The target is a stress-response A/B barrel domain-containing protein. Its binding site combines a helical surface with neighboring strand and loop residues, and the binder is a helical miniprotein of 82 residues.

Target sequence: MGKIVHIVLWKLKGPIANHEVAKEAISALYKVPGAEVMKLGPPLLDGRAKGFNWGLYSIFSSAEALQKYAVSEAHVKVVENNVKPNVEDLIAYDFELDE

Starting binder: SELERARRRYRAEARRLLREVERAFRRGESMAAVNRKKETLLDLIERYADSLAADDPELRAFSREVLRRLVRIHNVLNPFSS

Predicted starting complex, target first:
């Protein structure tokens, strides 16, 4: 069973002046255990990003590891307190890496 | 065998706990209450699933299905899951 790439793209709420605070709040995801790799970053070319302006790239050792992360209390708390207040929309996209 | 009895007990307990989570969800209990029940089931899986599933692909598949059903409930309750 292969590793999972977990991608989330967000539209941050509010004017640009609010976005650095939003990014800092969302960085609380780094404290949630379970990922082998977790990185946050902006689009390289925002003209093609369709308004999504912050992104998560992460790797999990298995589908099971991603599922445990998703339902964990630590994840639920960070989403409720740090992510949800700062984003107006999201895309989540997961896929399995080839062996 | 002792291993097979442990596997049967694990399946029975995991099913029971999953029904409790699903019932709490259907009743509209708070996210905190549903999450507490989810954590009990996750603790069971973490404690026993890997050790009991050695050379037992059916038990691994069972545990994965339990997790899949938990994620489905989680996604309904947490549309901004990240």
């Amino acid at each position: 069973m292969g590793k999972i790439v977990h991608i989330v793209l967000w539209k941050l709420k509010g004017p640009i002046a609010n976005h650095e605070v939003a990014k800092e709040a969302i960085s609380a995801l780094y404290k949630v255990p379970g990922a082998e790799v977790m990185k946050l970053g902006p689009p390289l070319l925002d003209g093609r990003a369709k308004g999504f302006n912050w992104g998560l790239y992460s790797i999990f050792s298995s589908a099971e590891a991603l599922q445990k992360y998703a339902v964990s209390e630590a994840h639920v708390k960070v989403v409720e307190n740090n992510v949800k207040p700062n984003v107006e929309d999201l895309i989540a996209y997961d896929f399995e890496l080839d062996e | 065998s002792e291993l097979e009895r442990a596997r049967r007990r694990y399946r029975a307990e995991a099913r029971r706990l999953l029904r409790e989570v699903e019932r709490a969800f259907r009743r509209g209990e708070s996210m905190a209450a549903v999450n507490r029940k989810k954590e009990t089931l996750l603790d069971l899986i973490e404690r026993y699933a890997d050790s009991l599933a050695a050379d037992d692909p059916e038990l691994r598949a069972f545990s994965r299905e339990v997790l899949r059903r938990l994620v489905r409930i989680h996604n309904v309750l947490n549309p901004f899951s990240s």

The complexes of target and binder are modeled, so every structure and binding outcome here is a prediction rather than a measurement. Each mutant is compared with the reference, the best design up to that point, beginning with the starting binder.

## Mutant 1: position 82

Changing serine 82 to valine, at the end of the binder's C-terminal loop, is predicted to be damaging. The serine's backbone hydrogen-bonds to target His6, Tyr69 and His75, and the residue also bonds to Trp10 and rests against Trp10 and Leu29. With valine, the binder cannot be placed reliably on the target, perhaps because this polar network needs a small hydroxyl side chain. Ser82 stays.

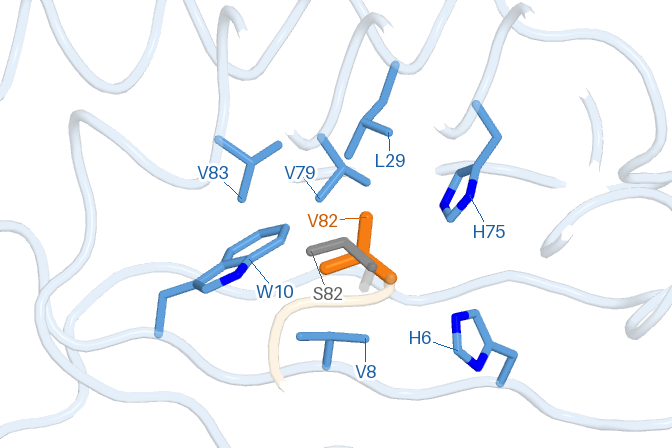
Serine 82 (gray) to valine (orange), with target residues in blue, including His6, Trp10, Leu29 and His75. Dashes in these pictures mark polar contacts in a single prediction; the discussion ignores those that don't recur across predictions.

## Mutant 2: position 46

In helix 2, glutamate 46 to leucine is predicted to be advantageous. The glutamate only grazes target Lys68, whereas leucine lies against both Glu64 and Lys68, probably using the hydrocarbon stems of these charged side chains. A close approach of like charges, binder Asp50 and target Glu64, also disappears. This mutant becomes the reference.

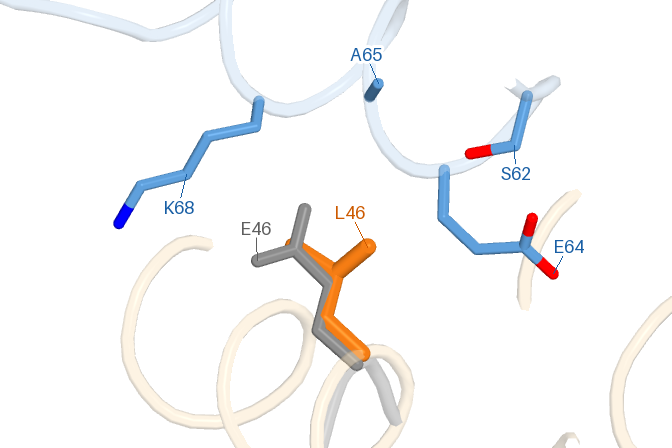
Glutamate 46 to leucine beside target Ser62, Glu64, Ala65 and Lys68, with the old binder laid onto the new pose.

## Mutant 3: position 71

Mutating the binder's valine 71 to tyrosine, in helix 3, is predicted to be tolerated, without net gain. Valine hardly reaches target Gln67, while tyrosine packs against it and hydrogen-bonds to target Asp94. The backbone of binder Leu67 also gains a bond to Gln67, but binder Asp50 is again close to target Glu64, and that repulsion may offset the new contacts. The reference keeps valine.

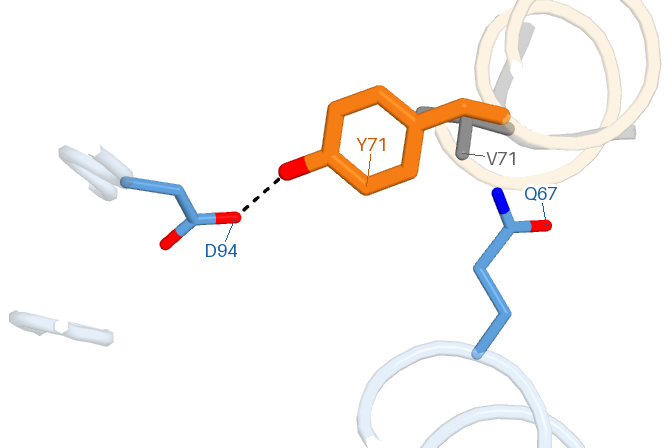
Valine 71 to tyrosine, with target Gln67 and Asp94.

## Mutant 4: position 43

Aspartate 43 to tryptophan, in helix 2, is predicted to be severely damaging. The aspartate forms a salt bridge with target Lys68, which a bulky neutral indole cannot replace. The mutant has no dependable bound arrangement, so lost charge and added bulk both remain possible causes. It is set aside.

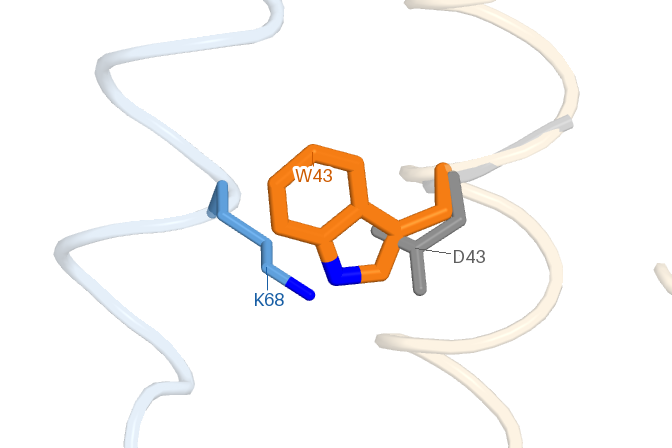
Aspartate 43 to tryptophan near target Lys68, with the mutant laid onto the earlier design's pose.

## Mutant 5: position 60

The prediction for arginine 60 to methionine, in helix 3, is that it is damaging. Arg60 has no persistent contact with the target, yet the mutant's docking becomes uncertain, so the contacts do not explain the result. The arginine may support the binder's own fold or charge balance, and it is retained.

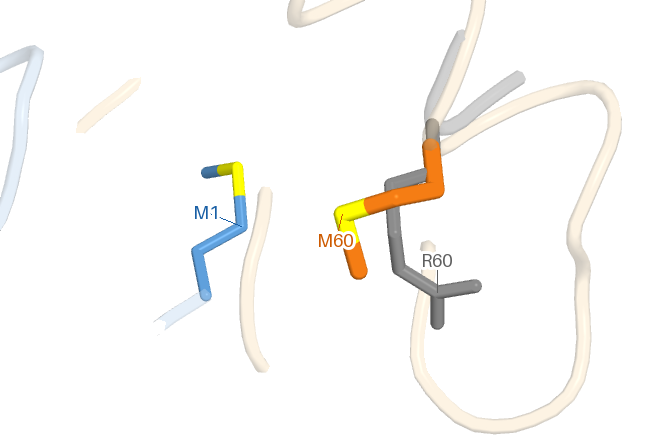
Arginine 60 to methionine, with target Met1.

## Mutant 6: position 39

Shortening glutamate 39 to serine, in helix 2, is predicted to be neutral. The glutamate makes a salt bridge with target Lys68 and leans on target Val71, while serine merely brushes Lys68. This bridge appears dispensable, possibly because binder Asp43 pairs with the same lysine. The reference is unchanged.

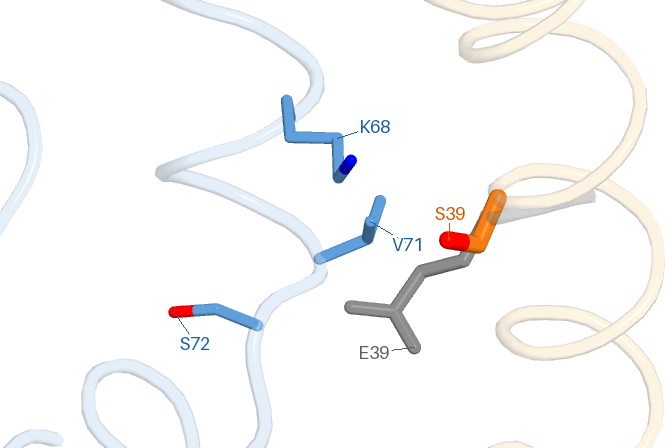
Glutamate 39 to serine, alongside target Lys68, Val71 and Ser72.

## Mutant 7: position 67

In helix 3, leucine 67 to histidine is predicted to be highly damaging. The leucine sits against target Ala63, Glu64 and Gln67, and with histidine no convincing complex emerges. A flat, polar imidazole is probably a poor substitute for an aliphatic group on this stretch of target helix. Leucine remains.

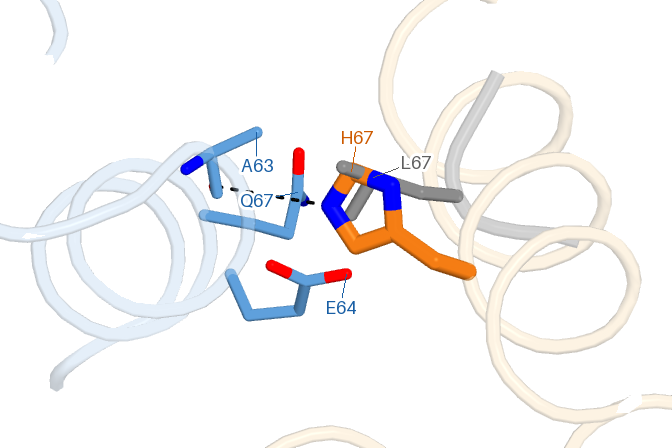
Leucine 67 to histidine, with target Ala63, Glu64 and Gln67.

## Mutant 8: position 43

Changing aspartate 43 to tyrosine is predicted to be strongly damaging. The helix 2 carboxylate that pairs with target Lys68 is removed, and the binder's placement is again unresolved. Tyrosine and tryptophan are both large and uncharged, so the two results cannot separate size from charge. Asp43 is kept.

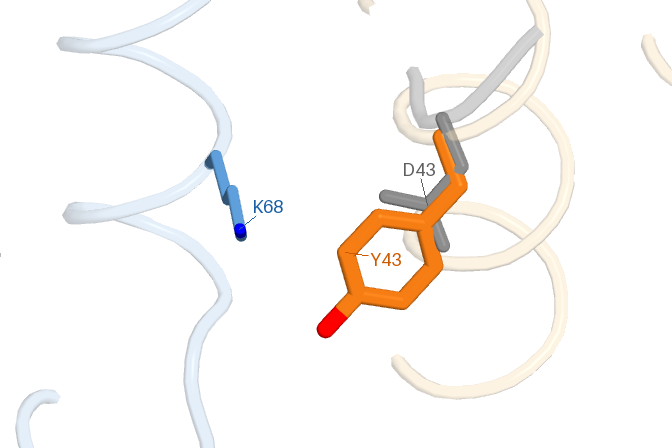
Aspartate 43 to tyrosine, next to target Lys68.

## Mutant 9: position 45

Isoleucine 45 to glutamine, in helix 2, is predicted to be highly advantageous. Both side chains rest on target Glu64, so the contacts do not account for a gain this large. One possibility is that a flexible amide suits the surroundings of a carboxylate better than a branched hydrocarbon does. Gln45 joins Leu46 in the reference.

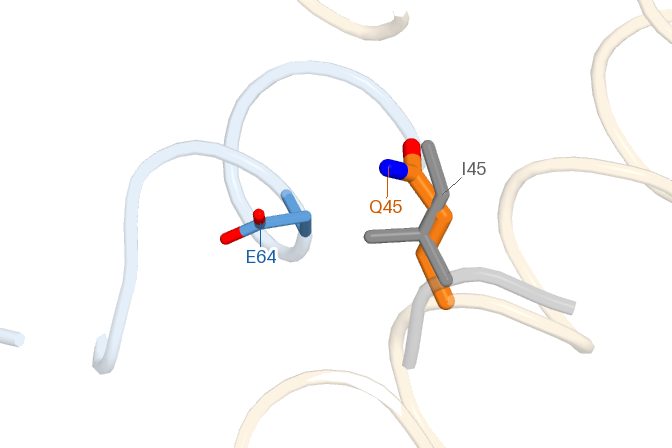
Isoleucine 45 to glutamine, with target Glu64.

## Mutant 10: position 53

Further along helix 2, alanine 53 to valine is predicted to be tolerated. Neither residue holds a lasting contact with the target, so the extra bulk presumably has little bearing on the interface. The mutation is not carried forward.

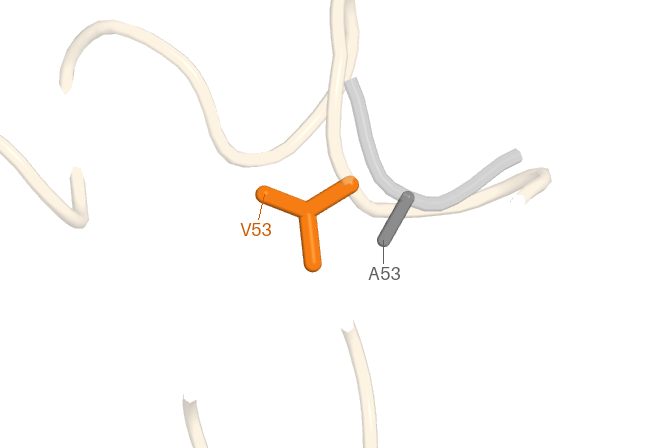
Alanine 53 to valine, with no target residue near enough to draw.

## Mutant 11: position 74

Enlarging histidine 74 to tryptophan, in helix 3, is predicted to be very damaging. Histidine lies against target Gln67 and Ala70, whereas tryptophan finds no stable partner. The effect extends to the binder's tail, where Phe80 loses target Val87 and Ser82 loses both its hydrogen bond and its packing with target Trp10. The larger ring may shift how this whole end of the binder sits. His74 stays.

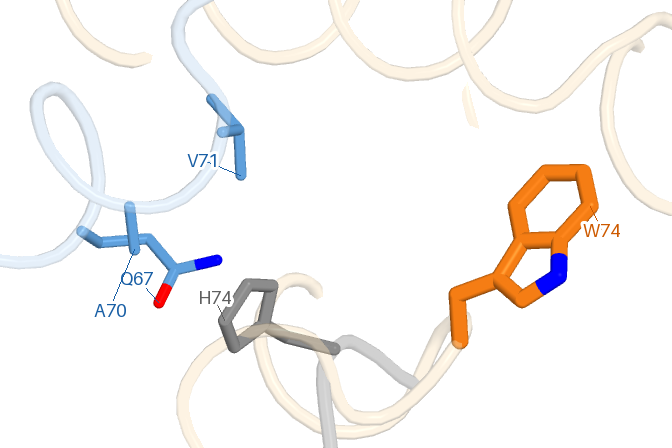
Histidine 74 to tryptophan, with target Gln67, Ala70 and Val71.

## Mutant 12: position 82

Serine 82 to valine, now made alongside Gln45 and Leu46, is predicted to be severely damaging. This time the modeled complex can be inspected. The terminal valine keeps the backbone bonds to target His6 and Tyr69 and touches Val8, Trp10 and Leu29, but the serine's hydrogen bonds to His75 and Trp10 are gone. Extra nonpolar contact apparently does not pay for those bonds, and the reference retains serine.

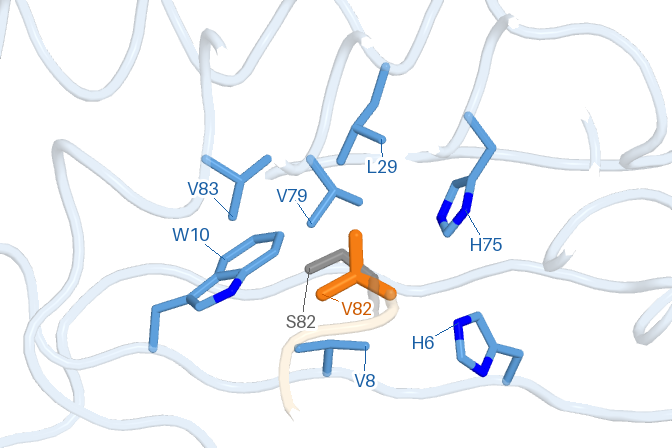
Serine 82 to valine among target His6, Val8, Trp10, Leu29 and His75.

## Mutant 13: position 50

Aspartate 50 to tyrosine, in helix 2, leaves predicted binding essentially unchanged. Aspartate contacts target Met1, and tyrosine keeps that contact while adding packing and a hydrogen bond with target Glu64. The new bond may do little more than replace one that Glu64 would make with water. The tyrosine is not adopted.

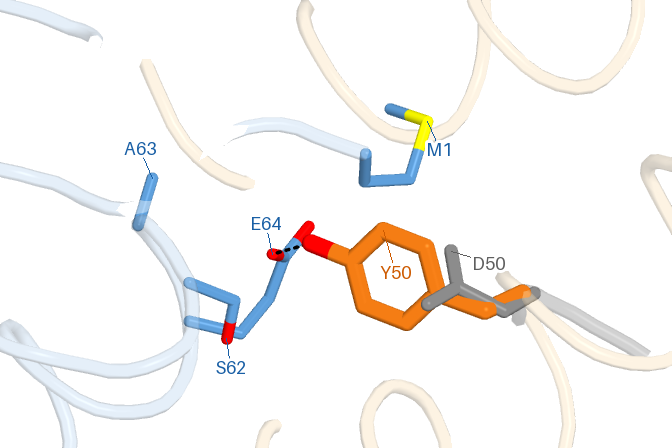
Aspartate 50 to tyrosine, with target Met1, Ser62, Ala63 and Glu64.

## Mutant 14: position 80

In the C-terminal loop, phenylalanine 80 to asparagine is predicted to be strongly damaging. The phenyl ring nestles against target Lys84, Val87 and Leu90, and without it the model gives no trustworthy binding mode. A small amide probably cannot cover this largely hydrophobic patch. Phe80 is retained.

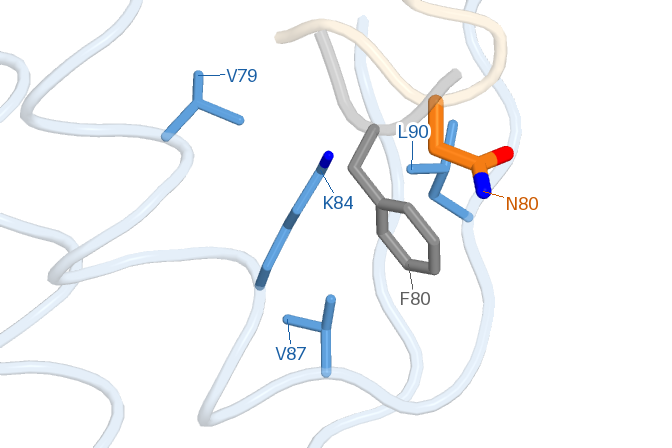
Phenylalanine 80 to asparagine, with target Val79, Lys84, Val87 and Leu90.

## Mutant 15: position 70

Mutating leucine 70 to glutamine, in helix 3, is predicted to be advantageous. Either residue only skims target Gln67, so the contacts offer no explanation. A polar side chain may simply be better suited to the rim of the interface. Gln70 enters the reference.

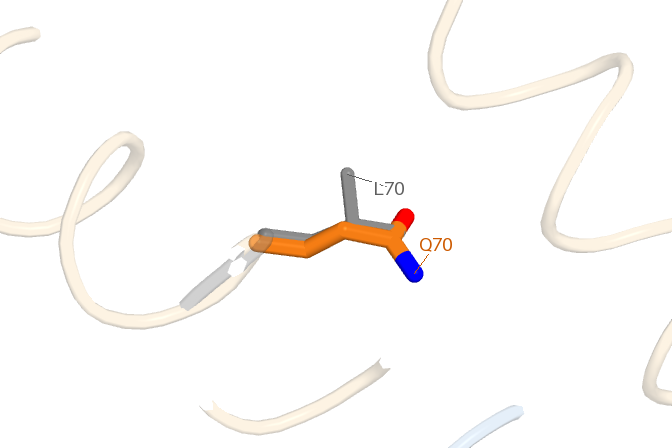
Leucine 70 to glutamine, with no target residue close enough to show.

## Mutant 16: position 39

Glutamate 39 to methionine, in helix 2, is predicted to be tolerated but no improvement. In this reference the glutamate makes only glancing contact with target Lys68, Val71 and Ser72, while methionine settles against Lys68 and Val71. Together with the serine result, this suggests that neither charge nor packing here matters much. Glu39 stays.

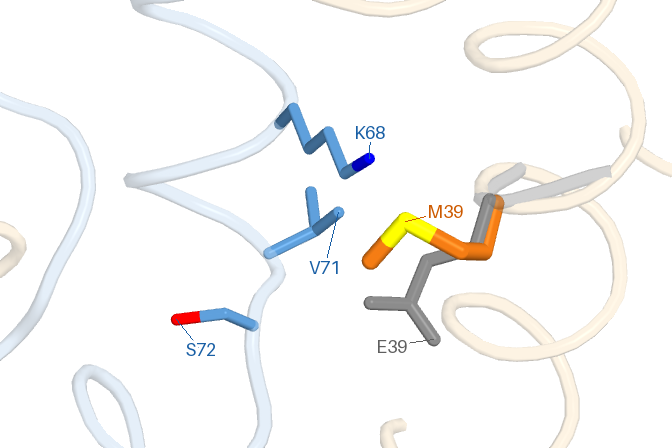
Glutamate 39 to methionine, with target Lys68, Val71 and Ser72.

## The resulting design

The best design carries isoleucine 45 to glutamine, glutamate 46 to leucine and leucine 70 to glutamine. It is predicted to bind far better than the starting binder, and its interface is modeled with confidence.

Final binder: SELERARRRYRAEARRLLREVERAFRRGESMAAVNRKKETLLDLQLRYADSLAADDPELRAFSREVLRRQVRIHNVLNPFSS

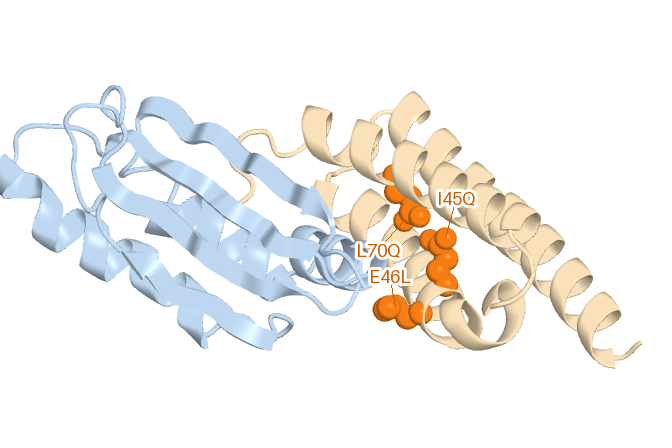
The whole final complex, with the target pale blue, the binder pale orange and the side chains that differ from the start as orange spheres.

## What the target wants

Against the target helix running from Ala63 to Val71, the predictions favor aliphatic packing supported by well-placed polar residues. Binder Leu42, Leu46 and Leu67 together cover target Glu64, Gln67 and Lys68, while binder Asp43 supplies a small acidic partner for Lys68. Binder His74 fits against target Gln67 and Ala70. Binder Asn35 hydrogen-bonds to the backbone of target Val71, although it, like Leu42, is untested by mutation. Glutamine is preferred to the original hydrophobic residues at binder positions 45 and 70.

In the binder's tail, the predictions favor a large hydrophobic ring at position 80, facing target Val87 and Leu90, and a small hydrogen-bonding residue at position 82, beside target Trp10.

Added contacts at binder positions 39, 50 and 71 bring no predicted benefit. The models argue against large aromatics at binder position 43, tryptophan at 74, polar replacements for Leu67 or Phe80, and valine at 82. They also disfavor replacing Arg60 with methionine, even though that arginine has no steady hold on the target.